Client: The site on this fatty-acid binding protein mixes exposed hydrophobic side chains with positively charged ones. How does a minibinder cover the first kind while accommodating the second?

The target is: MPVDFTGYWKMLANENFEEYLRALDVNVALRKIANLLKPDKEIVQDGDHMIIRTLSTFRNYIMDFQVGKEFEEDLTGIDDRKCMTTVSWDGDKLQCVQKGEKEGRGWTQWIEGDELHLEMRVEGVVCKQVFKKVH

The starting binder is: SSKEFQDLIDFIERNEGNPNRRTVEELERRFLRYSGGDEFELLKRIDPEKFEALRPLIELMKENADDPAILRIAFEVYKEKLRQAAREVAAARQ

This is the structural model for those sequences.
């Protein structure tokens, strides 16, 4: 049975997010505001089709993609950039490459028990988030 | 009833179109007046993390009081946190 990310996930930890946003040129006041948000993740996985919803009281960010198929990602509301993004499997982990202006932009997502782990990267900066499955 | 949260929400709604330093100072005064009240004390007990997020937002507003665009964003986030707090406290009281 392949890894299934489907579920509703509540944030437990958000490490180094302000520095990650700084590397994306996000204003200091906005970085501090964003760091106070505790978004949930809602994931629906159907084979290689995935919808990942990052849900907060202020803003939602939605990714809807096919694994292995490059798409244009519109990061309006984050750093207002566009990337050519590909998500692929690396064993039991999802690997994401976000090609654009910023080097080394991407993320890795995996499951450890009832925890969703997300490592976001840009220009050598790493942000680590952990979520707990609620249902 | 959620008089404390609702007063803060109403204040923000009246001022979010053109916020400034005086608006932030008055929001802070109201927050401080209410922070020892029944609704805020219950919030501290049931969801301390949501309570602890409110004061840093006011401090951010004070630091950026000359930037209305930042103030509008902070007001919107603060208002939504207050709405969530009000619903949470109301649910806990039932």
């Amino acid at each position: 049975m392949p890894v299934d990310f489907t579920g509703y996930w509540k944030m437990l930890a958000n490490e180094n997010f302000e520095e990650y946003l700084r590397a994306l040129d996000v204003n200091v006041a906005l970085r501090k505001i964003a760091n106070l948000l505790k978004p949930d993740k809602e994931i629906v996985q159907d084979g290689d089709h995935m919808i990942i919803r990052t849900l907060s009281t202020f803003r939602n960010y939605i990714m809807d993609f096919q694994v292995g198929k490059e798409f244009e990602e519109d990061l309006t509301g984050i750093d207002d950039r566009k990337c050519m993004t590909t998500v692929s499997w690396d064993g039991d982990k999802l690997q994401c490459v976000q090609k654009g202006e910023k080097e080394g932009r991407g993320w890795t997502q995996w499951i450890e028990g009832d925890e969703l782990h997300l490592e976001m990267r840009v220009e050598g900066v790493v942000c680590k988030q952990v979520f707990k499955k609620v249902h | 009833s959620s008089k404390e949260f609702q007063d803060l929400i109403d204040f923000i709604e009246r001022n979010e179109g053109n916020p400034n330093r005086r608006t932030v100072e008055e929001l802070e005064r109201r927050f401080l007046r209410y922070s020892g009240g029944d609704e805020f004390e219950l919030l501290k007990r049931i969801d301390p993390e949501k309570f602890e997020a409110l004061r840093p937002l006011i401090e951010l507003m004070k630091e950026n009081a000359d930037d209305p665009a930042i103030l509008r964003i902070a007001f919107e986030v603060y208002k939504e946190k207050l709405r969530q707090a009000a619903r949470e406290v109301a649910a806990a009281r039932q």

Consultant: Binder helices 4 and 5 face the target's helical residues A29, L30, K32, I33 and L36, and loops bearing L37, K38, T57, F58 and R59. All structures and binding changes here come from computer prediction, with no laboratory measurement.

Client: Each candidate modifies the best binder so far, the reference. What does the replacement E49->K in helix 4 do?

Consultant: Predicted binding is greatly reduced. E49 forms a salt bridge with target K38, whereas the lysine version cannot be placed reliably. Repulsion between like charges is a likely cause.

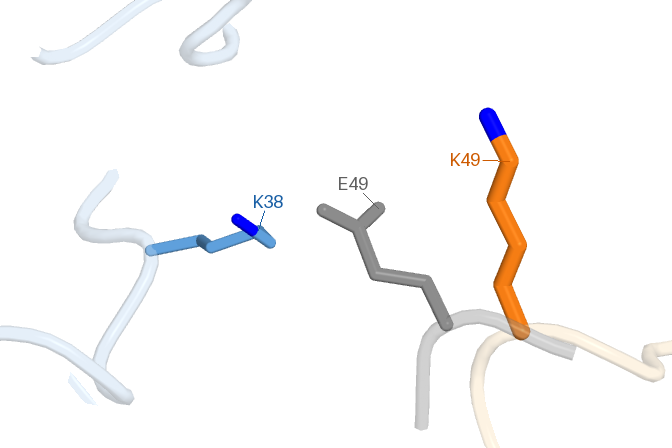
E49->K beside target K38, with the old side chain gray, the new one orange and target residues blue. In every panel, a dashed line is a polar contact in that particular model; the text follows the consensus of the predictions, so the two can differ.

Client: And E49->A with A53->M, in the same helix?

Consultant: That candidate scores below the reference. Alanine gives up the salt bridge, methionine only grazes target L36 as A53 does, and binder K81 loses its hydrogen bond to the L36 backbone. The missing charge may matter, but the replacements aren't separated.

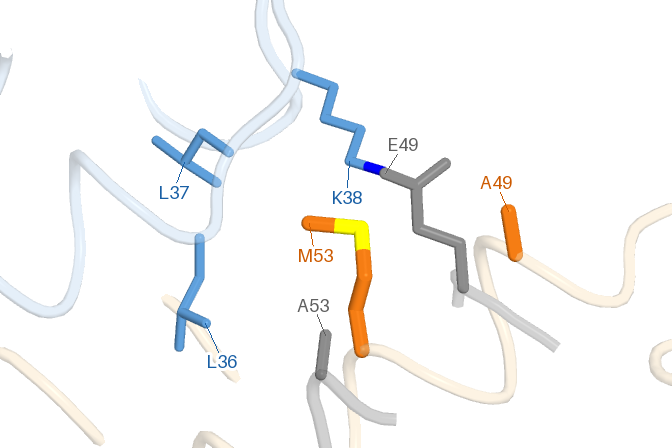
E49->A and A53->M near target L36, L37 and K38.

Client: What about L57->P, further along helix 4?

Consultant: It is a far poorer predicted binder. Leucine rests against target L36; with proline, no dependable complex emerges. Proline lacks a backbone amide hydrogen and probably distorts the helix.

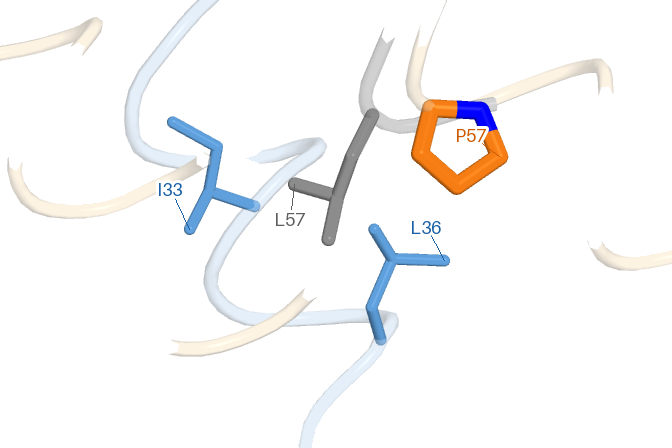
L57->P with target I33 and L36.

Client: How do Q84->E and R93->L in helix 5 fare?

Consultant: Predicted binding is improved, and both enter the reference. Q84 lies against target T57, which glutamate only brushes, while position 93 has no stable target contact either way. These contacts don't explain the gain, and neither replacement can claim it alone.

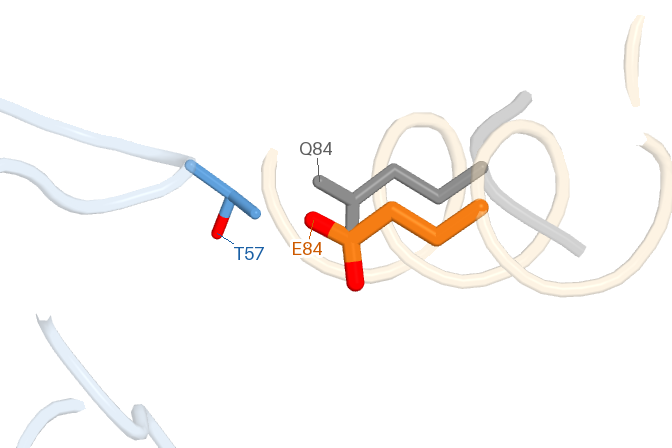
Q84->E beside target T57.

Client: What happens with L60->E in helix 4?

Consultant: It scores far below the reference. Leucine covers target A29, K32 and I33, and glutamate leaves the binder's placement uncertain. Burying a charge there probably costs more than pairing with K32 could repay.

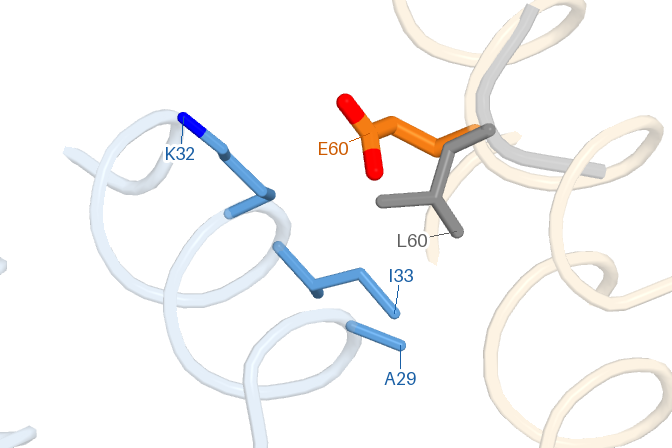
L60->E overlaid on the earlier pose, with target A29, K32 and I33.

Client: And K81->R in helix 5?

Consultant: This is a poorer predicted binder. Arginine keeps the hydrogen bond to the backbone of target L36, but binder I70 loses contact with target L30. The bulkier charged group may shift how the helix sits.

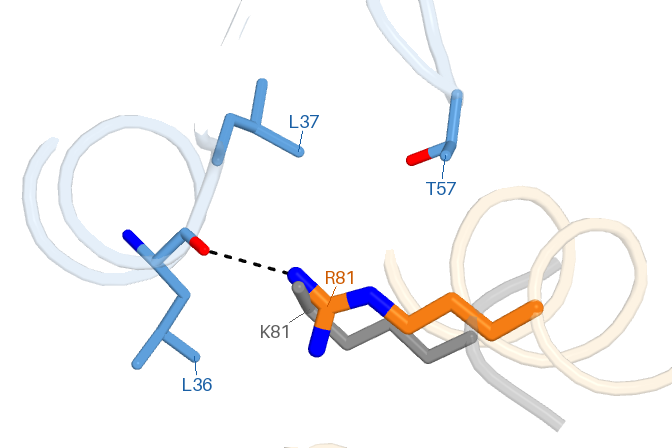
K81->R among target L36, L37 and T57.

Client: What does I70->G do, earlier in that helix?

Consultant: Predicted binding falls sharply. Isoleucine sits against target A29 and L30, and without it there is no convincing arrangement. Glycine removes that hydrophobic surface and may also loosen the helix.

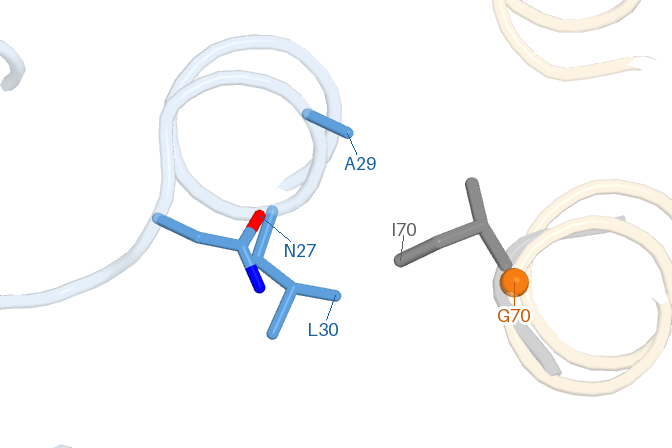
I70->G overlaid on the earlier pose, with target N27, A29 and L30.

Client: How about N64->M in helix 4?

Consultant: The candidate scores far below the reference. Asparagine hardly reaches target A29, yet methionine leaves no trustworthy pose. So light a contact doesn't account for so large a loss.

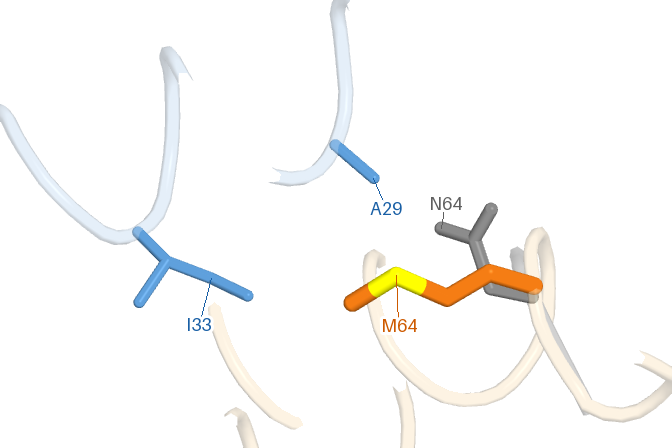
N64->M near target A29 and I33.

Client: And E49->R?

Consultant: Predicted binding is heavily reduced. The salt bridge to target K38 gives way to an uncertain complex. Together with the lysine result, this suggests that positive charge is unwelcome opposite K38.

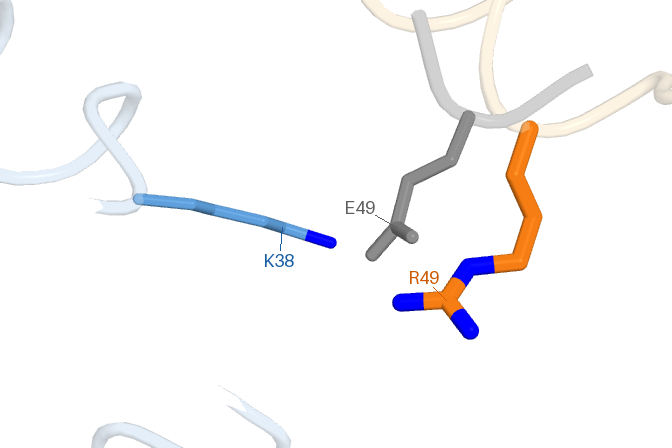
E49->R beside target K38.

Client: What comes of K81->F?

Consultant: It is a better predicted binder and becomes the reference. Lysine's hydrogen bond to target L36 is traded for ring packing against target L37, although binder P56 loses its packing with L36. Covering this leucine-rich patch seems worth more than the polar bond.

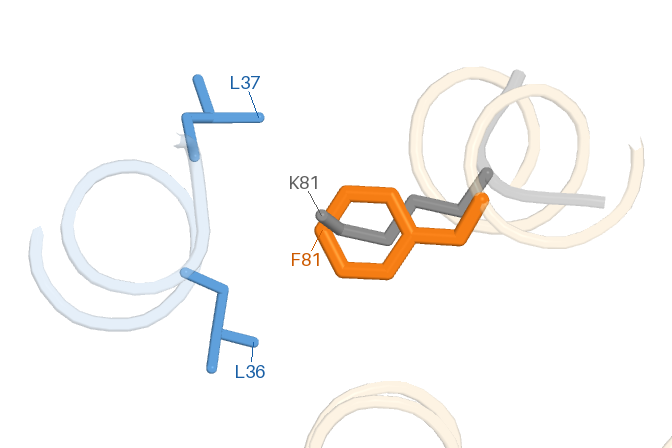
K81->F with target L36 and L37.

Client: Suppose I70->Y comes with F81->R?

Consultant: Together they score far below the reference. I70 meets target A29 and L30, and F81 meets L37, but the new pair yields no reliable placement. Tyrosine may be too bulky, and arginine sacrifices the ring; either could contribute.

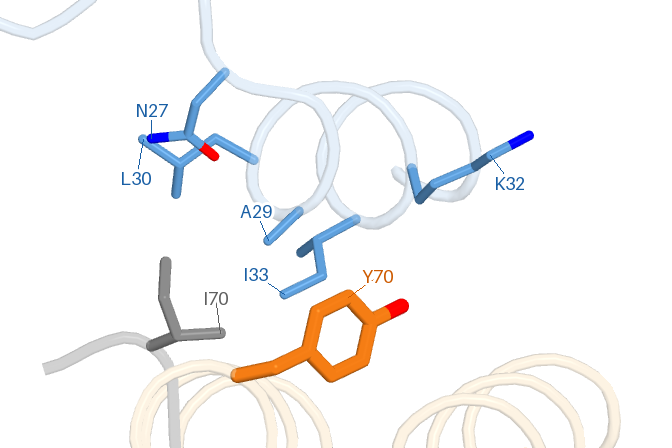
I70->Y with target N27, A29, L30, K32 and I33.

Client: What about L60->Y and I73->Y, in helices 4 and 5?

Consultant: That makes a much poorer predicted binder. L60 contacts target A29, K32 and I33, while I73 nestles among L30, I33 and F58. With both tyrosines the pose is unresolved, perhaps because at least one large, polar-tipped ring doesn't fit.

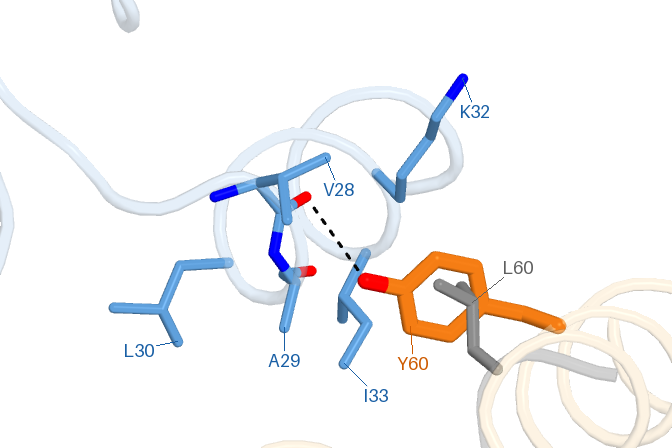
L60->Y with target V28, A29, L30, K32 and I33.

Client: How does E80->G in helix 5 fare?

Consultant: It scores above the reference and is carried forward. Glutamate leans on target T57, which glycine scarcely reaches, and binder E76 gains a salt bridge with target R59. Removing the side chain may let that loop settle more favorably against the helix.

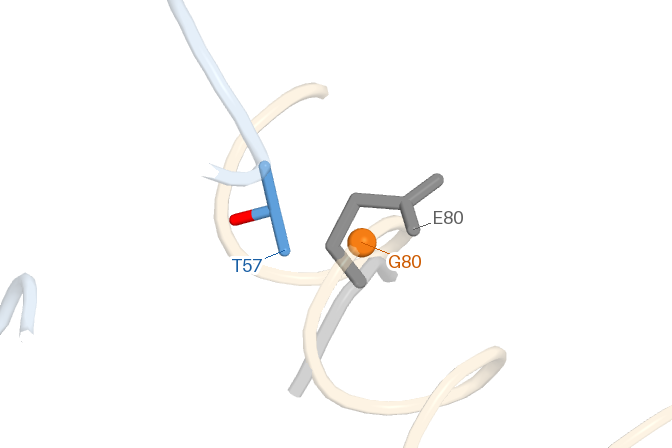
E80->G beside target T57.

Client: And I70->L with F81->Y?

Consultant: Predicted binding is greatly reduced. Leucine retains target A29 but loses L30. Tyrosine exchanges packing with target L36 and L37 for a hydrogen bond to the L36 backbone and contact with T57. Binder E76 also loses its salt bridge. Poorer hydrophobic coverage is a plausible cause, though the blame can't be divided.

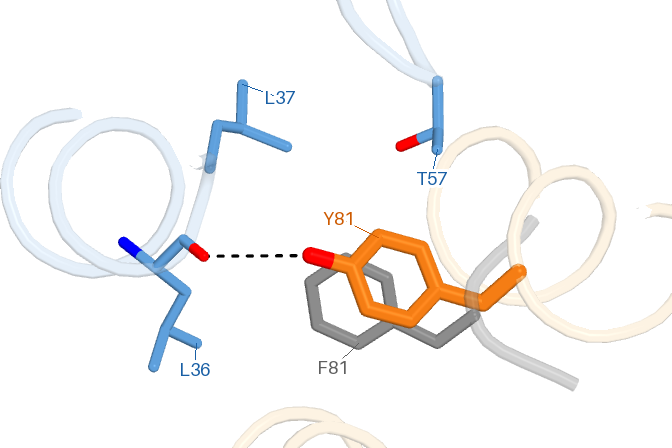
F81->Y among target L36, L37 and T57.

Client: What does N64->F do?

Consultant: Predicted binding is essentially unchanged, so the reference keeps N64. Where asparagine skims target A29, the ring lies against V28 and A29. The bridge from binder E49 to target K38, absent in the current reference, also returns. The added contacts bring no clear benefit and don't explain why methionine fares so differently.

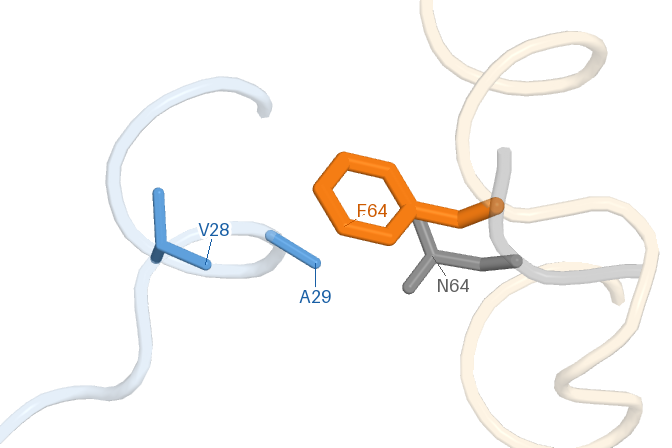
N64->F near target V28 and A29.

Client: How about L57->I?

Consultant: It scores below the reference. Leucine's packing against target L36 dwindles to a glancing touch. Isoleucine branches closer to the backbone, so shape appears to matter even at equal size.

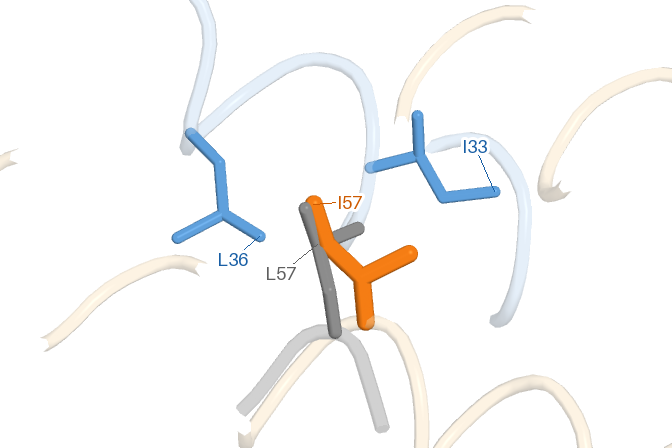
L57->I with target I33 and L36.

Client: And binder L32->E in helix 2, with P56->K in helix 4?

Consultant: Predicted binding is improved, making this the reference. Binder position 32 has no lasting target contact before or after. K56 settles against target L36, which proline only grazes, and binder E49 regains its bridge to K38. Lysine's long hydrocarbon stem or a more regular helix could help, but its effect isn't isolated from that of E32.

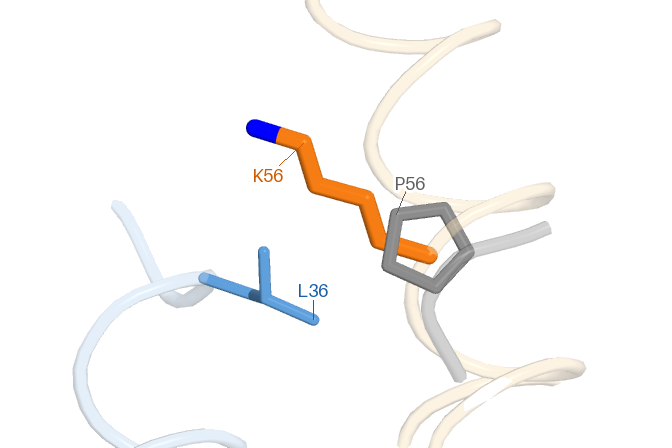
P56->K beside target L36.

Client: Which design is best overall?

Consultant: That latest candidate, which scores far above the start and has a confidently predicted interface. It carries L32->E, P56->K, E80->G, K81->F, Q84->E and R93->L.

Its sequence is: SSKEFQDLIDFIERNEGNPNRRTVEELERRFERYSGGDEFELLKRIDPEKFEALRKLIELMKENADDPAILRIAFEVYKGFLREAAREVAAALQ

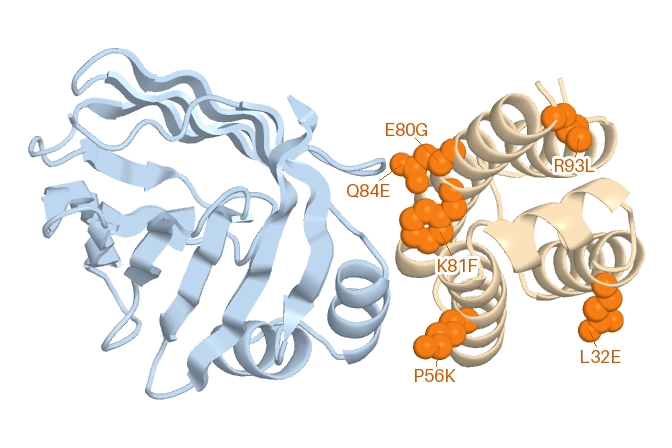
The whole final complex, with the target pale blue, the binder pale orange and side chains that differ from the start as orange spheres.

Client: So what does this target want from a binder?

Consultant: The predictions favor a closely fitted hydrophobic center. Binder L57 and L60 cover the target helix around I33, I70 covers A29 and L30, and I73 and V77 reach both I33 and F58. At binder position 81, phenylalanine against target L36 and L37 is preferred to lysine or arginine.

Around that center, they favor acidic binder residues facing the target's positive charges: E49 opposite K38, and E76 opposite R59, though E76, like V77, is supported by contacts alone. Glycine suits position 80 beside the target's T57 loop, while K56 and E84 have support only as members of pairs.

They disfavor positive charge at binder position 49, proline or isoleucine at 57, glutamate at 60, methionine at 64 and glycine at 70. Tyrosines in the hydrophobic center also look risky, although each comes with a second replacement.